Biochemist: The target is a DUF4844 domain-containing protein from Pseudomonas, and the site is a mostly helical surface with adjoining loops. The binder is a nanobody, numbered sequentially.

Target: MADKNTMLNAFLTRIEHLEGDDECLEPIKPALTALSNDILSHTDTPDTAFLLSRFEHCMHEINAFEDSIETVERESILEFLYALGDAVGLPSDDDYLEAWRGDW

Starting nanobody: QVQLVESGGGVVQPGRSLRLSCAASGSSSILANMGWYRQAPGKQRELVASIAILLDSTNYADSVKGRFTISRDNSKNTMYLQMNSLKPEDTAVYYCYAYFMEDPENPPFTLKTYWGQGTQVTVSS

In silico complex, binder last:
Amino acid sequence: MADKNTMLNAFLTRIEHLEGDDECLEPIKPALTALSNDILSHTDTPDTAFLLSRFEHCMHEINAFEDSIETVERESILEFLYALGDAVGLPSDDDYLEAWRGDW
Amino acid sequence: QVQLVESGGGVVQPGRSLRLSCAASGSSSILANMGWYRQAPGKQRELVASIAILLDSTNYADSVKGRFTISRDNSKNTMYLQMNSLKPEDTAVYYCYAYFMEDPENPPFTLKTYWGQGTQVTVSS
């Protein structure tokens, strides 16, 4: 529990330090915050399907801002998401986010 | 810096068992996830089993479900893979890995994956 809270706080801190244009990133940050909380503050024992559904939802929310995302923001956002997935056992080697990523 | 030391590989006949272990040593860190990959000659590496420590959950490749069991000693950073009912298809080099947050008390945090050197498992008919 203490380790999970420390990891959650670390990821919440990383959200505030994403690289890219602030006007692009600010409306996206709530989706990343919600995902981090959904995954790391739950008391239930989630299965893989639950985890993937939360990442899918997050990706769909980010898709709404696809027109403003450029290379720097894309790389910064994906690095964050895959790092969070790796921490909870979703291997980034599977490229699972590509199934849901829009035109960004 | 974290070091991972694997042991327990070997040559066995089909139907037999092996137990792999992976001991992590190093600096103060939060261990988030540990597991095993394997790679057979000429094939891509594949995830065999993992423990998402933060979520207290395990995951297994379909090909090993019901035969392999991953476990961890909570008092140590040591994990085990019990491999029962081994088949020739299980022949591979097995690599342990571990995903850490290093120095959680001292920003900036570093998230890193560490890999072992691999241990050969050979199941010969």
């Amino acid at each position: 529990m203490a380790d999970k809270n420390t990891m959650l706080n670390a990821f919440l801190t990383r959200i505030e330090h994403l690289e890219g244009d602030d006007e692009c990133l600010e409306p996206i940050k709530p989706a990343l915050t919600a995902l981090s909380n959904d995954i790391l503050s739950h008391t239930d024992t989630p299965d893989t399907a639950f985890l993937l559904s939360r990442f899918e939802h997050c990706m769909h929310e980010i898709n709404a801002f696809e027109d403003s995302i450029e290379t720097v923001e894309r790389e910064s956002i994906l690095e964050f998401l895959y790092a969070l997935g790796d921490a909870v056992g979703l291997p980034s080697d599977d490229d699972y986010l590509e199934a849901w990523r829009g035109d960004w | 810096q974290v070091q991972l030391v694997e042991s327990g590989g070997g040559v066995v006949q089909p139907g037999r068992s092996l137990r792999l272990s992976c001991a992590a040593s190093g600096s103060s860190s939060i261990l988030a996830n540990m597991g095993w990959y394997r790679q057979a000659p000429g094939k891509q590496r594949e995830l065999v089993a993992s423990i998402a420590i933060l979520l207290d959950s395990t995951n297994y490749a379909d090909s090993v479900k019901g035969r392999f069991t991953i476990s961890r000693d909570n008092s140590k950073n040591t994990m085990y893979l019990q491999m029962n009912s081994l088949k020739p298809e299980d022949t591979a080099v097995y690599y342990c890995y571990a995903y850490f947050m290093e120095d959680p008390e001292n920003p900036p945090f570093t998230l890193k994956t560490y890999w072992g050197q691999g241990t050969q498992v050979t199941v010969s008919s």

Structural biologist: The structures and effects on binding are a model's predictions, presumably sensible but not measured.

Biochemist: What about the binder's L54T and S57G, in CDR2? L54 rests against target D3 and M7, while S57 grazes T45 and P46.

Structural biologist: The pair is predicted to be damaging. T54 meets target K4 and M7, and G57 just reaches T45. Losing leucine's hydrophobic surface or loosening the loop could be responsible.

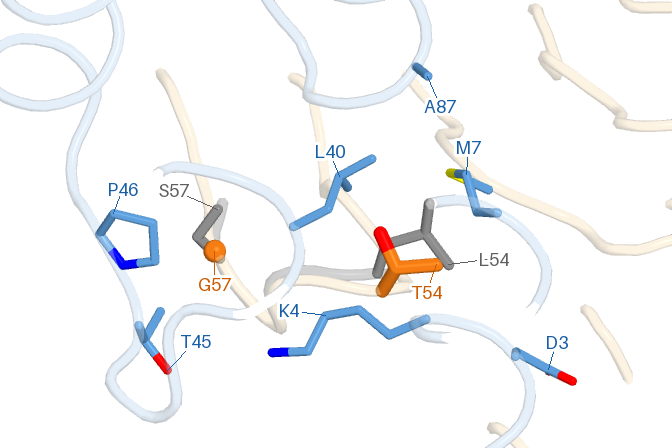
L54T and S57G near D3, M7 and T45, with old side chains gray, new ones orange and target residues blue. In every panel, a dashed line is a polar contact in that particular model; a bond that most other predictions lack is treated as absent in the text.

Biochemist: And I30V with Y99L? In CDR1, I30 contacts target D3, T6 and M7. In CDR3, Y99 touches target D86 and A87 and hydrogen-bonds to A83's backbone.

Structural biologist: This is predicted to be tolerated, without displacing the starting design. V30 keeps target D3 and M7, and L99 keeps D86, so smaller hydrophobic residues seem adequate.

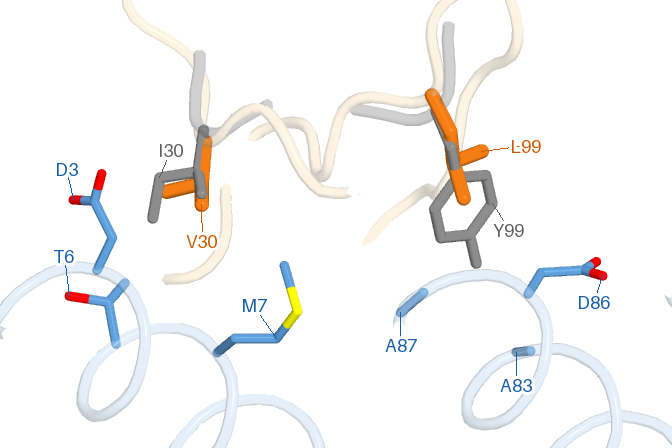
I30V and Y99L near target M7 and D86.

Biochemist: What if those same residues undergo I30Q and Y99R?

Structural biologist: That is predicted to be severely damaging, and no reliable complex emerges. Polar side chains may suit these partly nonpolar patches poorly.

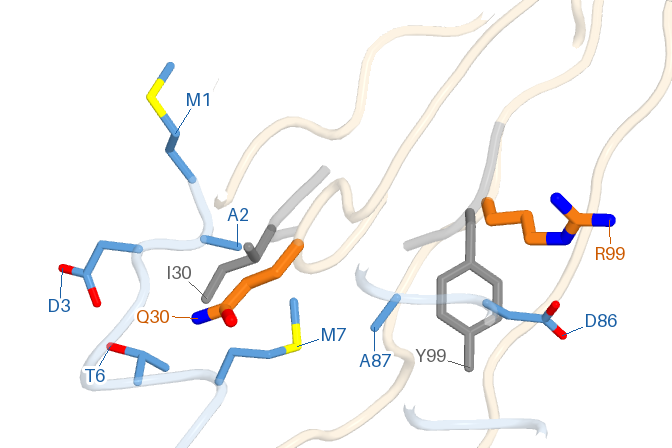
I30Q and Y99R near target M7 and D86.

Biochemist: How about I30M with A52M? A52, in CDR2, lies against target V88.

Structural biologist: The prediction is strongly damaging, with no dependable placement of the nanobody. Methionine is hydrophobic, so length or shape may be the trouble at either position.

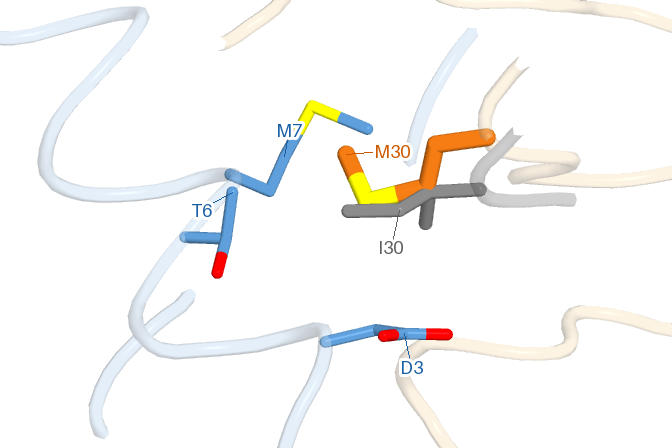
I30M beside target D3, T6 and M7.

Biochemist: Suppose I30N, beside target M7, accompanies Y99L, beside D86.

Structural biologist: That mutant is predicted to be damaging. L99 touches target D86 and A87, but N30 only brushes A2. It differs from the tolerated mutant only at position 30, suggesting that hydrophobic packing matters there.

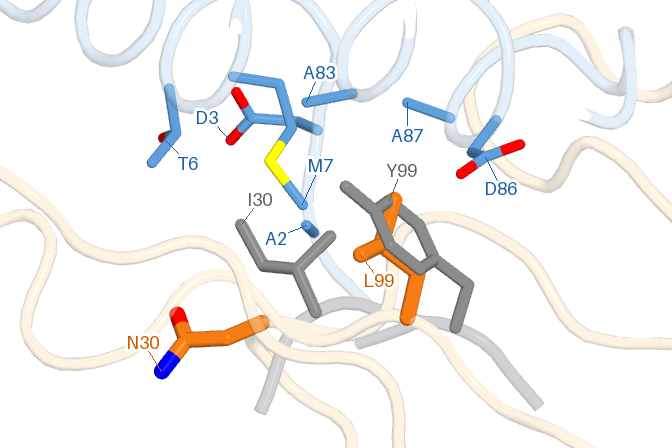
I30N and Y99L near target A2, M7 and D86.

Biochemist: What of A52I and F109W? A52 meets target V88, and F109, in CDR3, meets A10.

Structural biologist: Together they are predicted to be advantageous, giving the current lead. I52 retains target V88. W109 spreads over target A10, F11 and R14, hydrogen-bonding to A10's backbone and, through its own backbone, to R14. Binder R45 loses its salt bridge to target D93, and Y99 its bond to target A83. The broader indole plausibly compensates, though I52 may contribute.

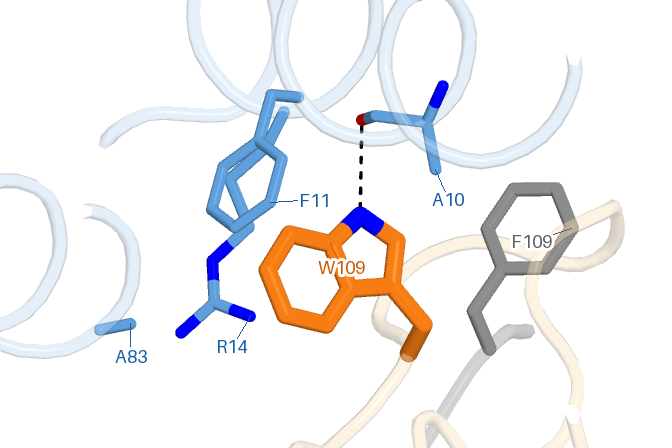
F109W beside target A10, F11 and R14.

Biochemist: On that lead, what do L54M and M101V do? L54 now touches target K4, M7, L40 and A87, while M101, in CDR3, covers M7, A10 and F11.

Structural biologist: They are predicted to be damaging. M54 trades target A87 for D3, and V101 keeps only M7. Valine may be too short to span the patch.

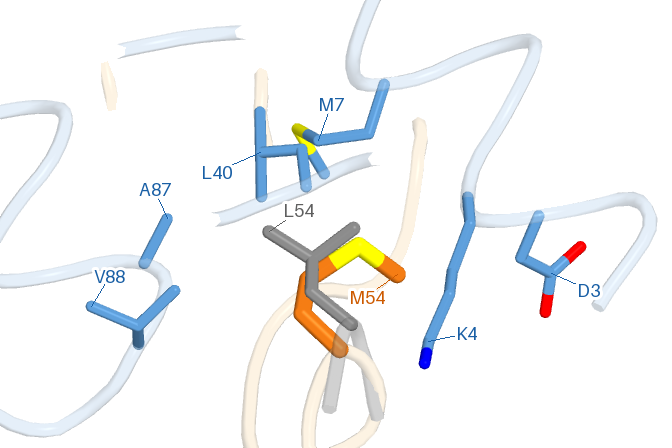
L54M among target K4, M7 and L40.

Biochemist: And L54Y at that spot, plus P104Y? P104, in CDR3, sits on target T6.

Structural biologist: The expected effect is damaging. Both tyrosines make broader contacts, but the nanobody shifts and its I30 leaves target D3, T6 and M7. The added bulk may displace useful packing.

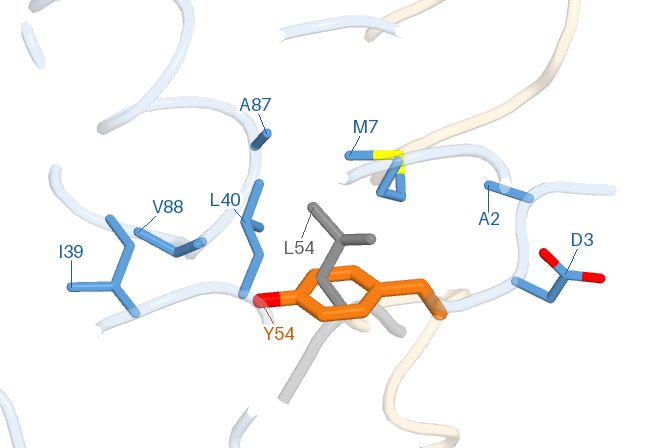
L54Y among target M7, L40 and V88.

Biochemist: What about E102L and P108D in CDR3? Neither original residue touches the target consistently.

Structural biologist: These substitutions are predicted to be advantageous, and both join the current lead. L102 has no stable partner, and D108 only grazes target R14. Charge attraction might help, but the contacts do not really explain the gain.

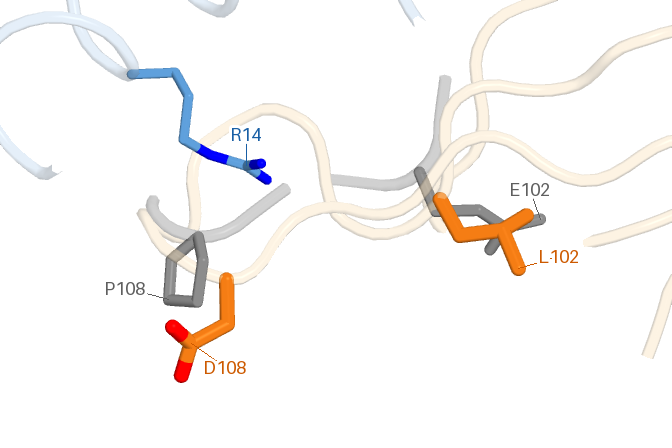
E102L and P108D with target R14.

Biochemist: Then S57R and Y99F? S57 now rests on target T45, and Y99 on D86.

Structural biologist: This combination is predicted to be damaging. F99 keeps target D86, while R57 touches T45 and D47 and hydrogen-bonds to P46's backbone. Those added contacts leave the decline unexplained.

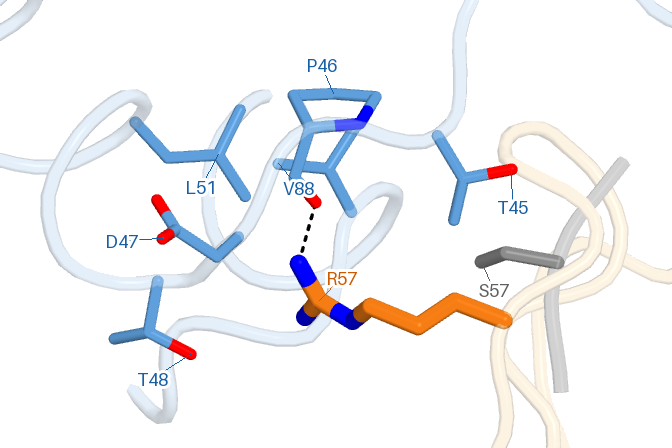
S57R near target T45, P46 and D47.

Biochemist: How do I30S and L111I fare? I30 still covers target D3, T6 and M7, and L111, in CDR3, lies against A83, D86 and A87.

Structural biologist: They come out as damaging in the prediction. Of those partners, S30 retains only M7 and I111 only A83, so reduced packing at either spot could be the cause.

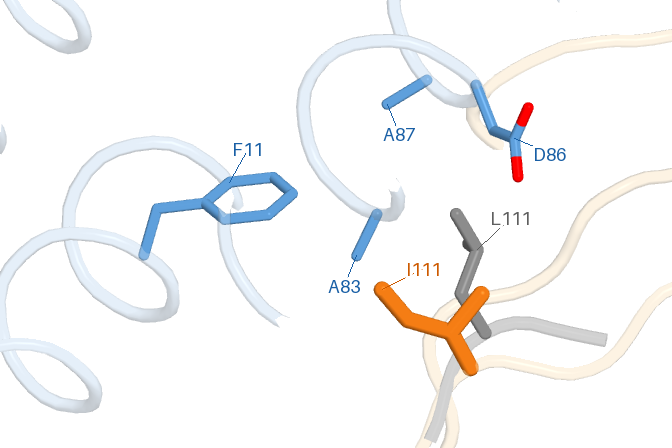
L111I near target A83, D86 and A87.

Biochemist: And N33Q with S57H? N33, in CDR1, hydrogen-bonds to target D86's backbone, and S57 contacts T45.

Structural biologist: The mutant is predicted to be damaging. Q33 preserves its bond, and H57 bonds to target P46's backbone. The larger residues may fit less comfortably, though the contacts show no clear cause.

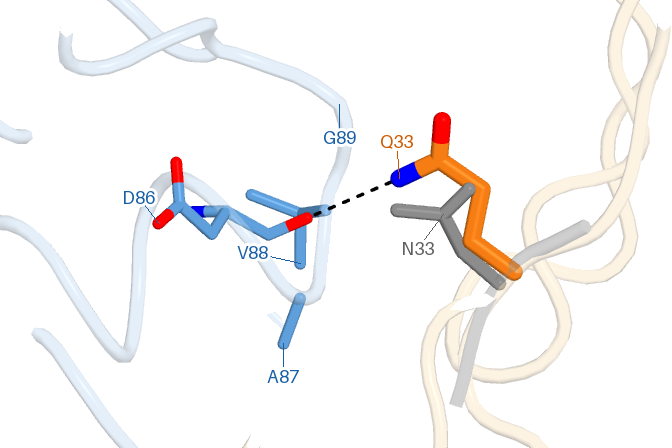
N33Q beside target D86 and A87.

Biochemist: Consider I52R and L111K. I52 touches target V88, and L111 touches A83, D86 and A87.

Structural biologist: A severely damaging effect is predicted, without a trustworthy bound arrangement. Burying charges where aliphatic side chains sat is probably costly.

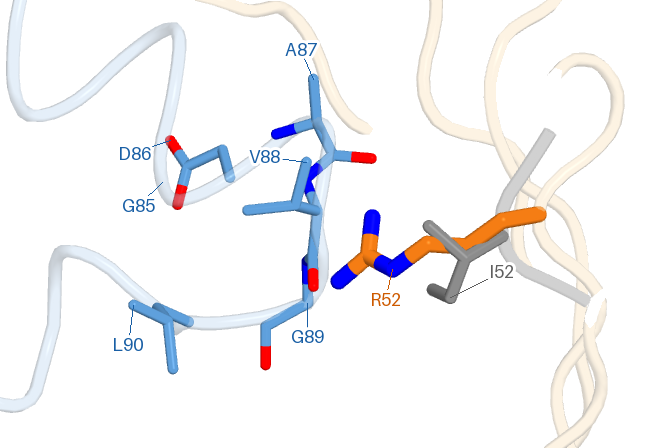
I52R, laid onto the earlier design's pose, near target V88 and G89.

Biochemist: What about S29G with Y99L? S29, in CDR1, has no lasting contact, and Y99 leans on target D86.

Structural biologist: This pair is predicted to be advantageous and enters the current lead. G29 still lacks a steady partner, L99 keeps target D86, and L111 loses target D86 and A87. Glycine might relax the loop, but the contacts do not account for the benefit.

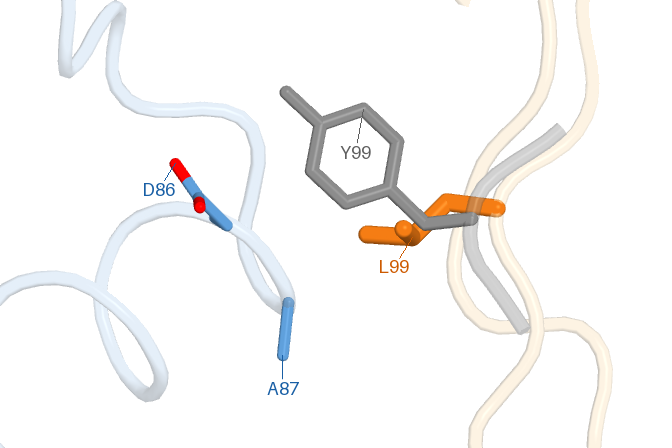
Y99L beside target D86 and A87.

Biochemist: And L55G with L111P? L55, in CDR2, nestles among target P46, L51 and V88, while L111 meets A83.

Structural biologist: They are predicted to be very damaging, leaving the binding mode uncertain. Glycine removes a hydrophobic side chain and proline may distort CDR3; either could be enough.

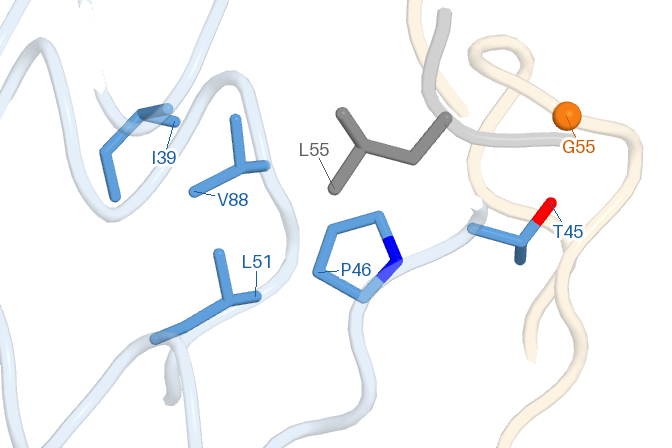
L55G, laid onto the earlier design's pose, near target P46, L51 and V88.

Biochemist: How about I30T and M101I? I30 contacts target D3, T6 and M7, and M101 contacts M7, A10 and F11.

Structural biologist: Here the prediction is heavily damaging. T30 holds only target M7, and I101 loses A10. Coverage of that helix probably matters, although the two effects cannot be separated.

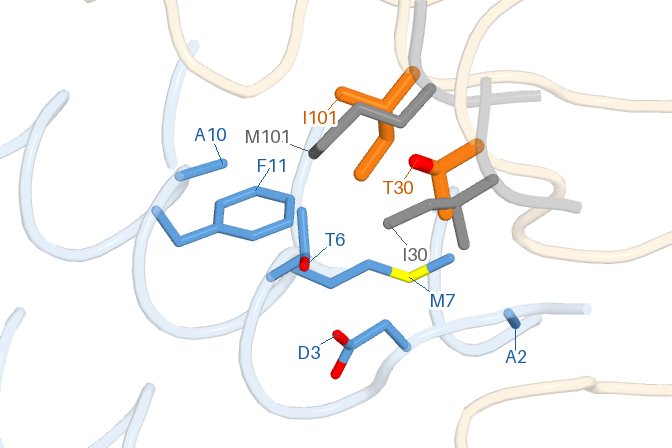
I30T and M101I near target M7, A10 and F11.

Biochemist: What if I30V goes there instead, with D56G? D56, in CDR2, skims target T45.

Structural biologist: That is predicted to be tolerated, and the current lead stays. V30 keeps target D3 and M7, and G56 still skims T45. Valine apparently preserves enough hydrophobic contact.

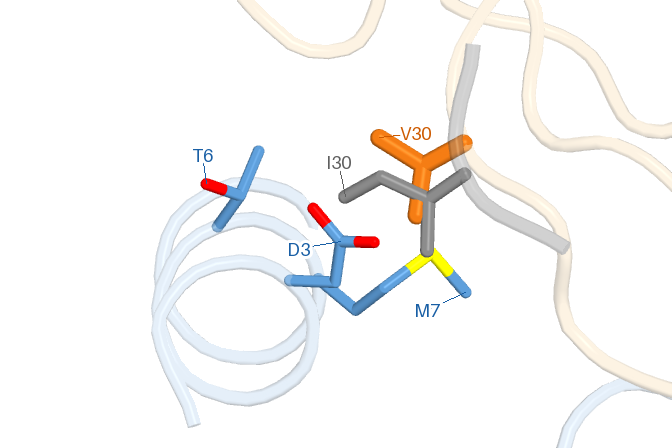
I30V beside target D3, T6 and M7.

Biochemist: And L54Y with L99V? L54 touches target K4 and M7, and L99 touches D86.

Structural biologist: The substitutions are predicted to be damaging. Y54 contacts target K4, L40 and V88 but leaves M7, binder L55 loses V88, and V99 hardly reaches D86. Tyrosine may crowd its neighbor, and valine may be too short.

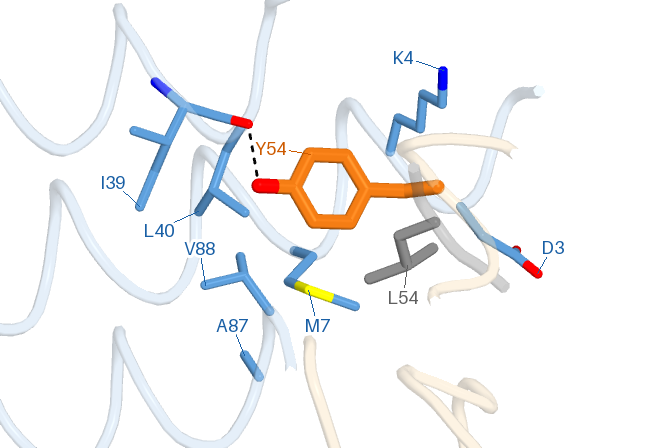
L54Y among target K4, L40 and V88.

Biochemist: Which design is best overall?

Structural biologist: The one carrying S29G, A52I, Y99L, E102L, P108D and F109W. It is predicted to be far better than the start, with a confidently modelled interface.

Final nanobody: QVQLVESGGGVVQPGRSLRLSCAASGSSGILANMGWYRQAPGKQRELVASIIILLDSTNYADSVKGRFTISRDNSKNTMYLQMNSLKPEDTAVYYCYALFMLDPENPDWTLKTYWGQGTQVTVSS

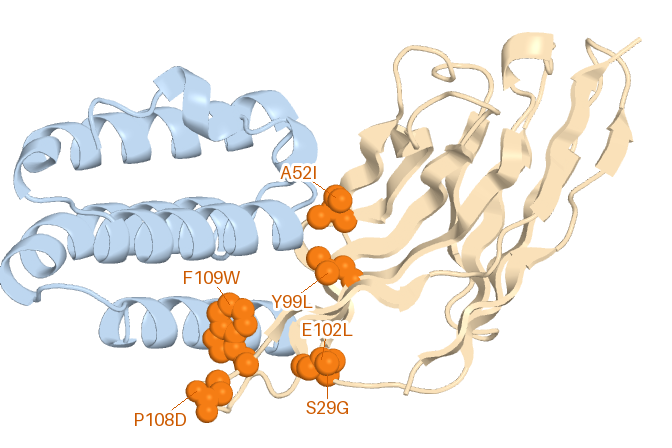
The final complex, with the target pale blue, the binder pale orange and substituted side chains as orange spheres.

Biochemist: So what does this target want from a binder?

Structural biologist: The predictions favor hydrophobic side chains of well-matched size. Along the target's first helix, that means isoleucine or valine at binder position 30 against M7, leucine at 54 against K4 and M7, methionine at 101 across M7, A10 and F11, and tryptophan at 109 reaching R14. On the neighboring surface, they favor binder I52 and L55 around target V88, L99 on target D86, L111 on target A83, and N33 bonding to the target backbone.

They disfavor polar residues at 30, tyrosine at 54, large residues at 57, beta-branching at 101, positive charges at 52 and 111, and glycine at 55 with proline at 111. Since the substitutions come in pairs, most of these single-position preferences remain inferences.